The target is a TfoX/Sxy family protein from an unclassified Devosia.

Target sequence: MSMAMQELLDRLDAIIPPSLVYSRKKMFGGTALMVRGHMALWVGKEGNILVRVGKSGLETALQHEGTSLMEMTGRTMGGFVLVSGDVLEDEETLAFWLQTGLASVQILPPK

Starting minibinder sequence: MSEEEKNSIENLEAFIELYEKGDYEALYKKLIETFGDESGLDPPKNEEELREMLDDAMVILYYYYKEKLKQ

All structures and binding effects described here are computed predictions, not measurements.

What does S39F do to a binder loop where Ser39 rests against the target's Phe28? Predicted binding is far weaker, and the starting design remains the running best. The new ring still meets Phe28, but binder Glu52 loses its salt bridge to target Lys111. A bulky side chain in this loop may disturb how the binder sits.

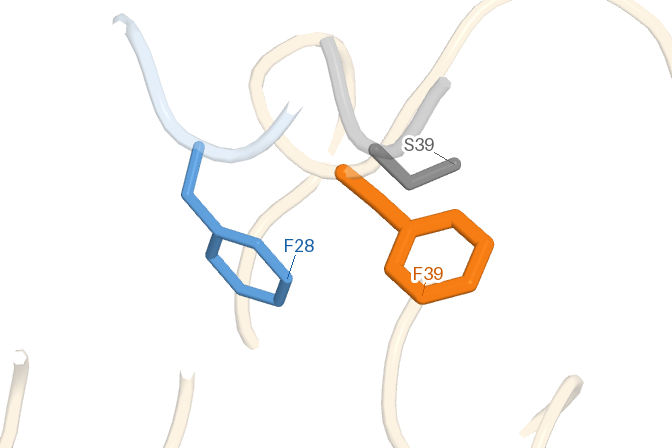
S39F beside target Phe28, with the old side chain in gray, the new one in orange and the target in blue. Throughout, dashed lines are the polar contacts of just the one model drawn; some don't hold up in repeat predictions, and the text doesn't count them.

How does F35M/G40R/D56L/Y63L fare? Binder Phe35 touches target Phe28, the Gly40 backbone hydrogen-bonds to Lys25, Asp56 meets Met39 and pairs with Arg52, and Tyr63 contacts Trp42, Glu46, Asn48 and Leu82. The mutant ranks far worse. No reliable bound arrangement emerges, so the damage cannot be traced to any one replacement.

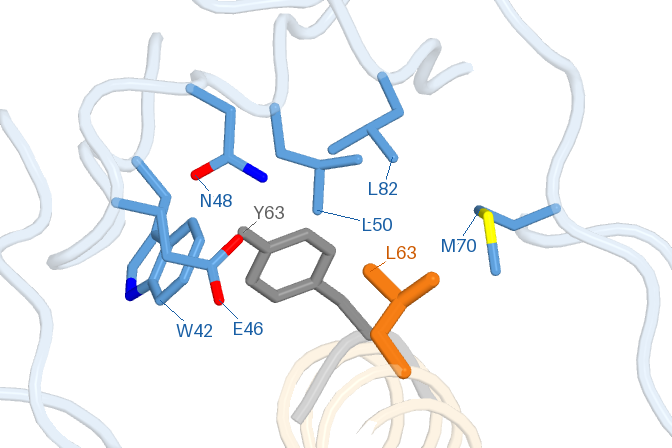
Y63L among target Trp42, Glu46, Asn48 and Leu82.

What follows from E3M in the binder's first helix, where Glu3 has no lasting target contact? It is predicted to strengthen binding and joins the running best. Met3 lies against target Phe28 and Gly29, and binder Leu31 and Tyr64 now reach Phe28 too. A flexible nonpolar side chain probably suits this aromatic ring better than a carboxylate does.

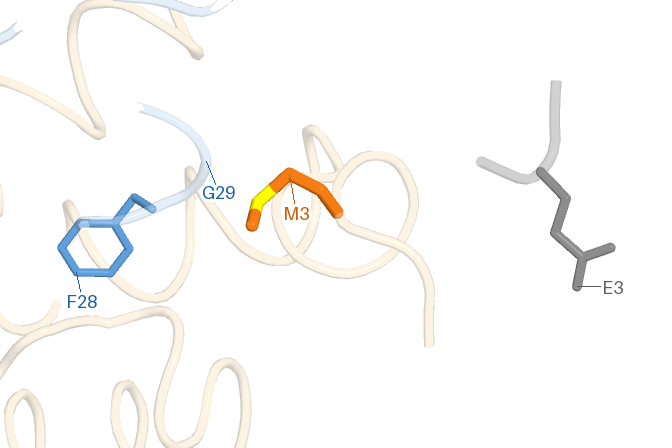
E3M near target Phe28 and Gly29, with the old binder laid onto the new pose.

What happens with S39F/D56Q, given that binder Ser39 touches target Phe28 and Asp56 engages target Met39 and Arg52? Predicted affinity is much lower. Gln56 hydrogen-bonds to the Met39 backbone but cannot form the Arg52 salt bridge. Phe39 touches Phe28, while binder Met3 and Leu31 leave it. Since S39F is already costly alone, the share due to the lost charge is unclear.

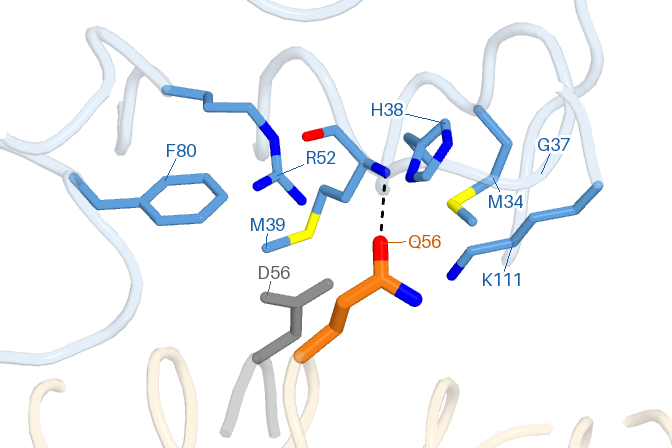
D56Q with target His38, Met39, Arg52 and Phe80.

How does E52Y/M58L/Y63F/Y64F compare? Along the binder's fourth helix, Glu52 pairs with target Lys111 and Met58 grazes Met77, while Tyr63 and Tyr64 both touch Trp42 and hydrogen-bond to Asn48 and the Phe28 backbone, respectively. This mutant underperforms badly in silico. Tyr52 lies against target His38 and Lys111, Leu58 still grazes Met77, and both phenylalanines keep Trp42. Losing the salt bridge and the hydrogen bonds together may be the cost.

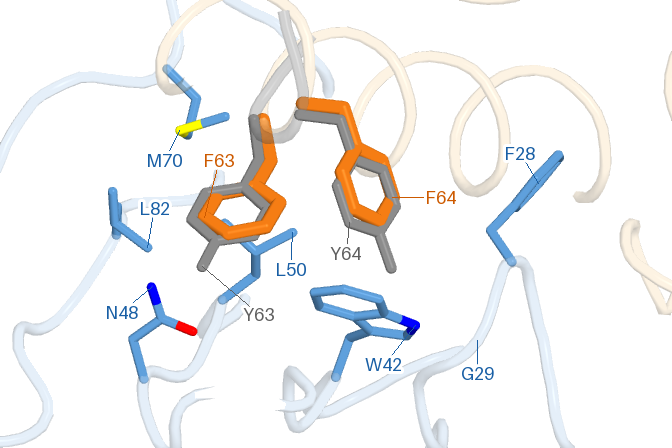
Y63F/Y64F near target Phe28, Trp42, Asn48 and Leu82.

What is the effect of V59Y, where binder Val59 sits among target Leu50, Met70, Met77 and Phe80? Predicted binding is about the same, so valine stays. Tyr59 keeps Met70 and Phe80 and hydrogen-bonds to the target's Gly79 backbone, while binder Tyr62 loses its bond to target Glu71. The gains and losses plausibly cancel.

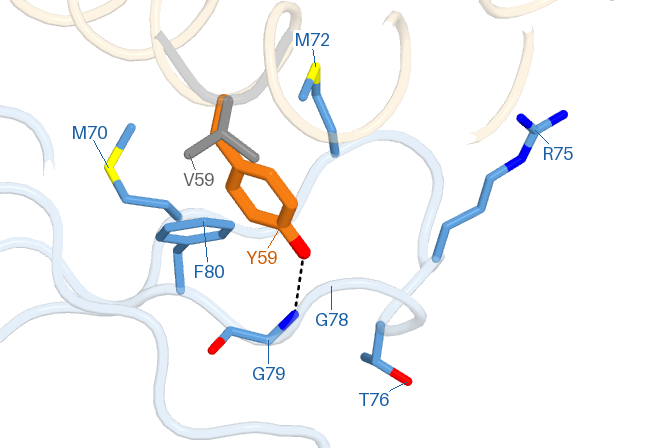
V59Y with target Met70, Gly79 and Phe80.

Where does S39R/I60E lead? Binder Ser39 touches target Phe28, and Ile60 fits against Met27, Phe28, Met39 and Trp42. The pair is predicted to weaken binding greatly. The binder shifts, Arg39 finds no stable partner, and Glu60 keeps only Met27 and Trp42. Placing a charge in that hydrophobic patch is a likely penalty, though the loop replacement may contribute too.

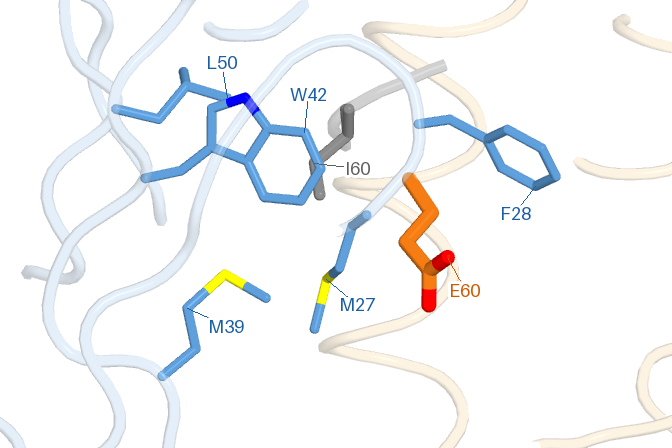
I60E among target Met27, Phe28, Met39 and Trp42.

What comes of L31A/E49D, when binder Leu31 touches target Phe28 and Glu49 has no regular partner? Predicted affinity is higher, and both replacements are carried forward. Ala31 gives up Phe28, but Asp49 forms a salt bridge with target Lys111, and binder Glu52 adds links to target His38 and Arg52. Better charge pairing on this basic patch may explain the gain, although neither replacement is tested alone.

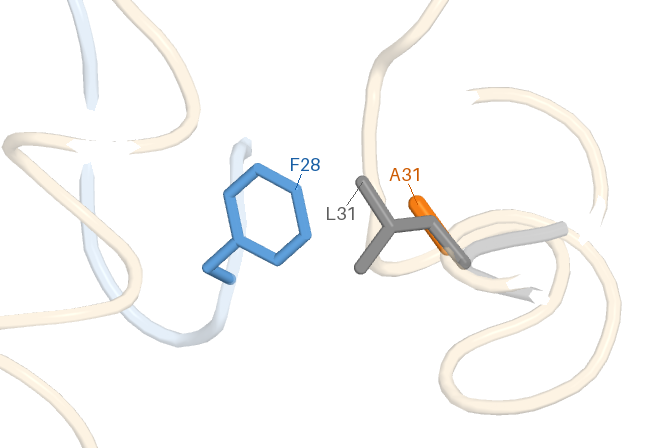
L31A beside target Phe28.

How does I16A/E52I/A57V/Y63W perform? Binder Ile16 touches target Met72, Glu52 engages His38, Arg52 and Lys111, Ala57 touches Phe28, and Tyr63 lies by Trp42 while bonding to Glu46 and Asn48. The mutant ranks far worse. Ala16 meets target Arg75 instead, Val57 keeps Phe28, and Ile52 and Trp63 pack without their predecessors' polar bonds. Binder Gly40 also loses target Lys25, suggesting that the combined size changes unsettle the fit.

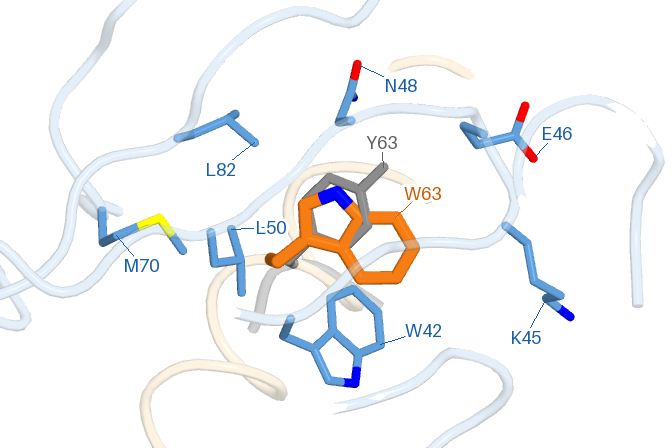
Y63W with target Trp42, Glu46, Asn48 and Leu82.

What does E52M/D56E change, where binder Glu52 engages target His38, Arg52 and Lys111, and Asp56 contacts Met39, Arg52 and Phe80? Predicted affinity is essentially unchanged, and the pair is not kept. Met52 only rests against Lys111, while Glu56 preserves the Arg52 salt bridge and bonds to the Met39 backbone. The charge at binder position 52 seems dispensable here, perhaps because neighboring acids still serve the basic patch.

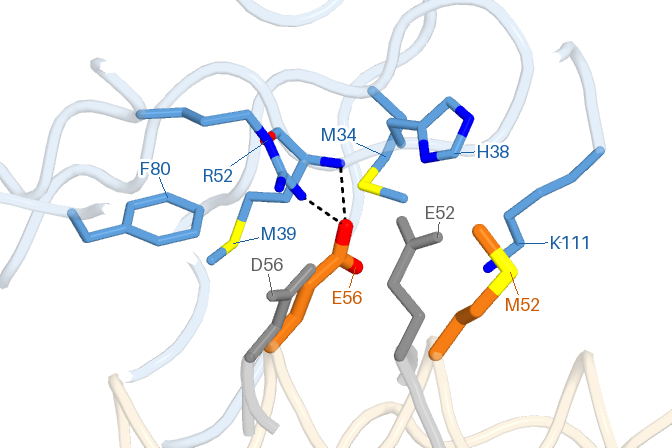
E52M/D56E near target His38, Met39, Arg52 and Lys111.

What about E25K, a charge reversal in the binder's third helix, where Glu25 makes no sustained target contact? The mutant ranks about level with the running best, which stands. Lys25 finds no partner either, so the position probably lies too far from the interface to matter.

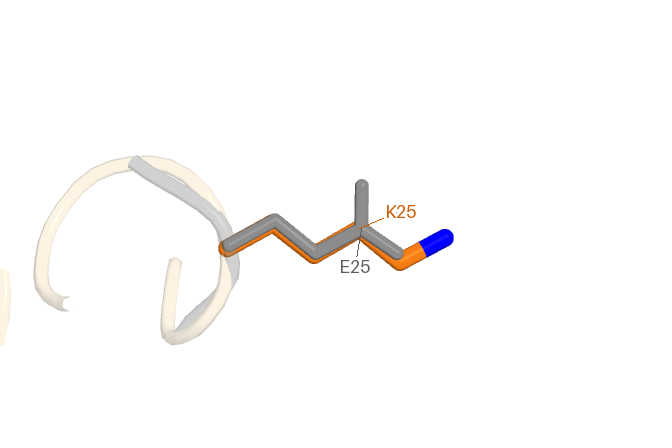
E25K on the binder, with no target residue close enough to draw.

How does V59L/Y62F turn out? Binder Val59 touches target Leu50, Met70, Met77 and Phe80, while Tyr62 lies on Met72 and Met77 and hydrogen-bonds to the Glu71 backbone. Predicted binding is much weaker. Leu59 keeps the same partners, but Phe62 loses the bond and Met77. That bond also disappears with V59Y at no net cost, so its loss alone is an incomplete explanation.

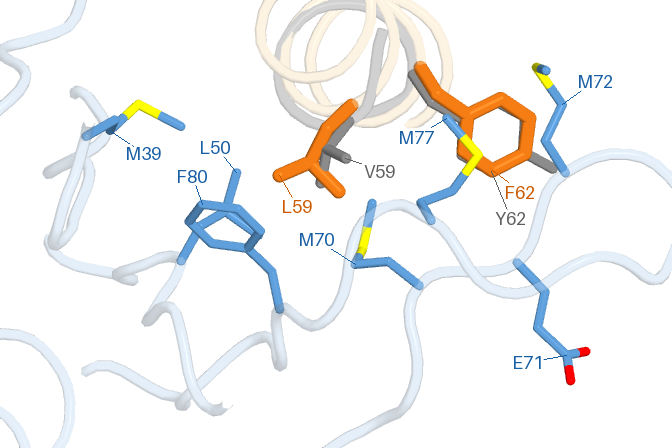
V59L/Y62F among target Met70, Glu71, Met72, Met77 and Phe80.

What results from A31E/E52D, with binder Ala31 clear of the target and Glu52 linked to target His38, Arg52 and Lys111? The mutant underperforms in silico. Glu31 brushes target Phe28, and the shorter Asp52 only just reaches Lys111. Because E52M/D56E tolerates losing the polar links, the cause may be reduced packing against Lys111 or a charge beside the Phe28 ring.

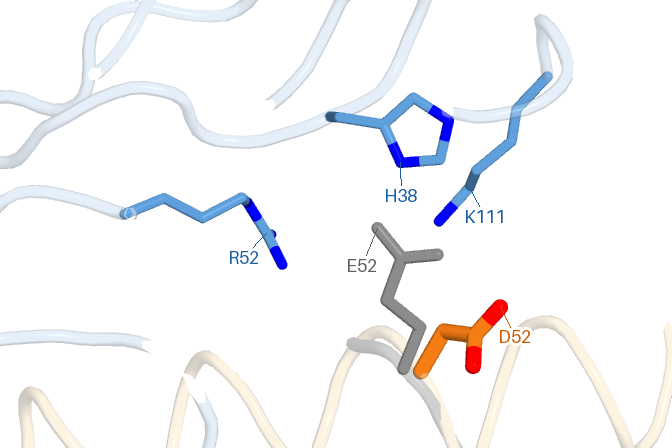
E52D with target His38, Arg52 and Lys111.

What does K66R bring, given that binder Lys66 has no persistent target contact? Predicted binding hardly changes, so lysine is retained. Arg66 reaches target Met70, and binder Tyr19 trades target Met72 for Met77. These look like peripheral adjustments with little net value.

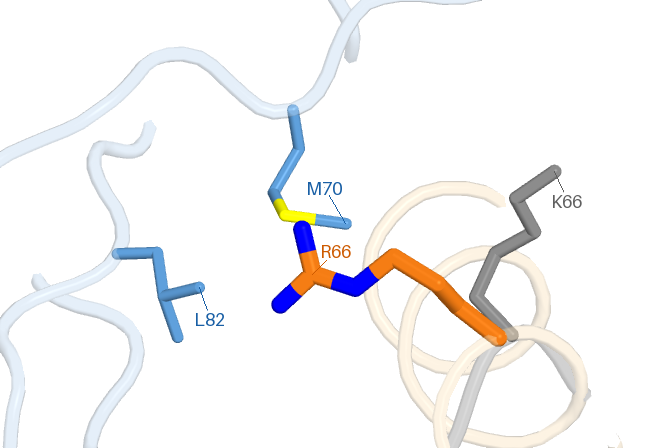
K66R near target Met70 and Leu82.

How does N7H/L12G/E20L/Y64H rank? Binder Asn7 and Leu12 lack stable target contacts, Glu20 hydrogen-bonds to target Thr73, and Tyr64 skims Phe28. The mutant ranks better and becomes the running best. His7 lies against Phe28 and bonds to its backbone, Leu20 covers target Met72, His64 meets target Trp42, and Gly12 has no partner. Binder Met3 and Ala31 also close on Phe28. Fuller burial of these nonpolar target residues is a plausible reason, but no single replacement can be credited.

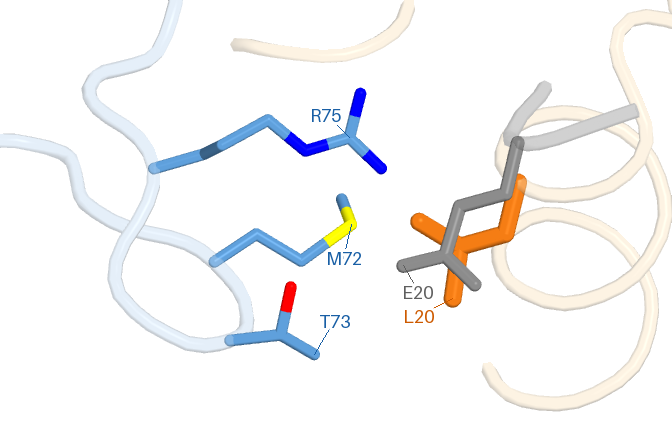
E20L beside target Met72, Thr73 and Arg75.

What is the outcome of E52L/I60E/L61Y/Y63D? Binder Glu52 pairs with target Lys111, Ile60 and Leu61 both touch Phe28, and Tyr63 contacts Trp42, Glu46, Asn48 and Leu82. Predicted affinity is far lower, and the binder cannot be placed with any certainty. The new acids at positions 60 and 63 would face largely nonpolar surface, where shedding their water is probably costly.

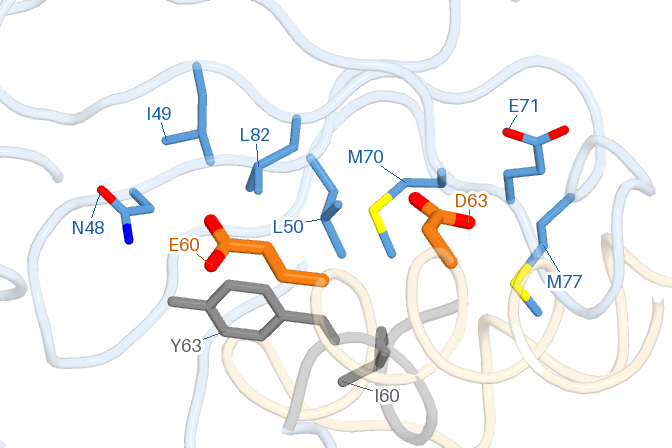
I60E/Y63D laid onto the earlier design's pose, near target Asn48, Leu50, Met70 and Leu82.

What does Y63W do alone, where binder Tyr63 touches target Trp42 and Leu82 and hydrogen-bonds to Glu46 and Asn48? It performs about equally in silico, and tyrosine stays. Trp63 lacks those bonds but packs against target Trp42, Asn48, Met70 and Leu82. The broader ring apparently compensates, which suggests that tryptophan alone does not explain the result for I16A/E52I/A57V/Y63W.

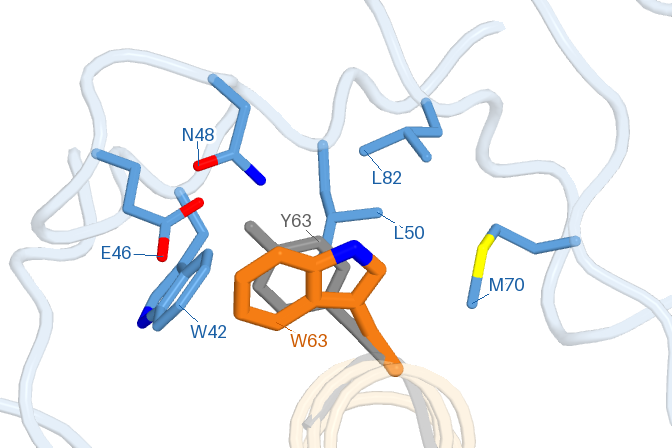
Y63W among target Trp42, Asn48, Met70 and Leu82.

How does L41S affect the binder loop, where Leu41 leans on target Phe28? It is predicted to weaken binding sharply. Ser41 makes only glancing contact with target Lys26, Met27 and Phe28. Binder Met3 also leaves Phe28 and Gly29, and His7 loses its backbone bond. Leucine's nonpolar bulk likely helps hold the pocket around Phe28 together.

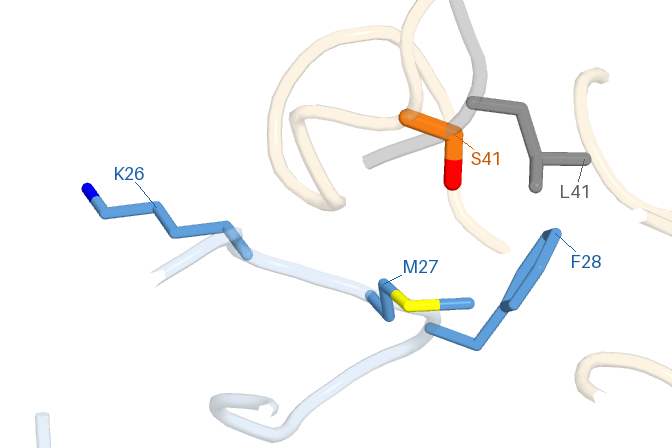
L41S near target Lys26, Met27 and Phe28, with the old binder laid onto the new pose.

What happens with E38R/S39T, where binder Glu38 bonds backbone to backbone with target Phe28 and Ser39 touches the same residue? Predicted binding is far weaker. Arg38 and Thr39 keep both contacts, so the local interactions do not explain the result. However, binder Met3 again loses its packing and His7 its bond, hinting that the altered loop disturbs the wider pocket.

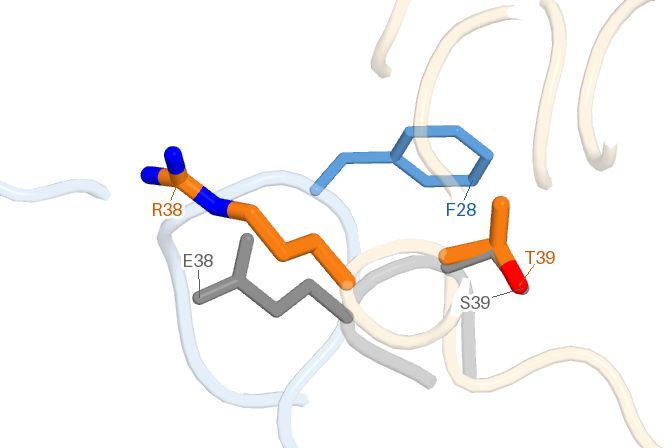
E38R/S39T beside target Phe28.

The best design overall carries E3M/N7H/L12G/E20L/L31A/E49D/Y64H. It ranks far better than the starting design, and its interface is predicted with confidence.

Final sequence: MSMEEKHSIENGEAFIELYLKGDYEALYKKAIETFGDESGLDPPKNEEDLREMLDDAMVILYYHYKEKLKQ

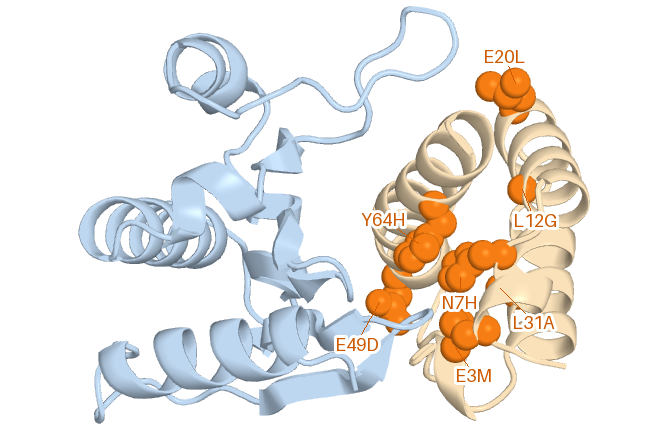
The whole final complex, with the target in pale blue, the binder in pale orange and side chains that differ from the start as orange spheres.

The predictions favor a binder that encloses target Phe28 in a mostly nonpolar pocket, here built from Met3, His7, Ala31, Phe35, Leu41, Ala57, Ile60 and Leu61. The binder loop does best with a small Ser39 and a hydrophobic Leu41, while the backbones of Glu38 and Gly40 bond to target Phe28 and Lys25. The target's Met70, Met72 and Met77 suit nonpolar and aromatic cover from binder Ile16, Tyr19, Leu20, Met58, Val59 and Tyr62, and binder position 63 accepts tyrosine or tryptophan against target Trp42. Acids are favored opposite the basic patch, with aspartate or glutamate at binder position 56 facing target Arg52, and Asp49 facing target Lys111.

The predictions disfavor bulk at binder position 39 and a small polar residue at 41. On the less direct evidence of combined replacements, they also argue against acids at 31, 60 or 63, removing the charge at 56, and stripping several polar contacts at once.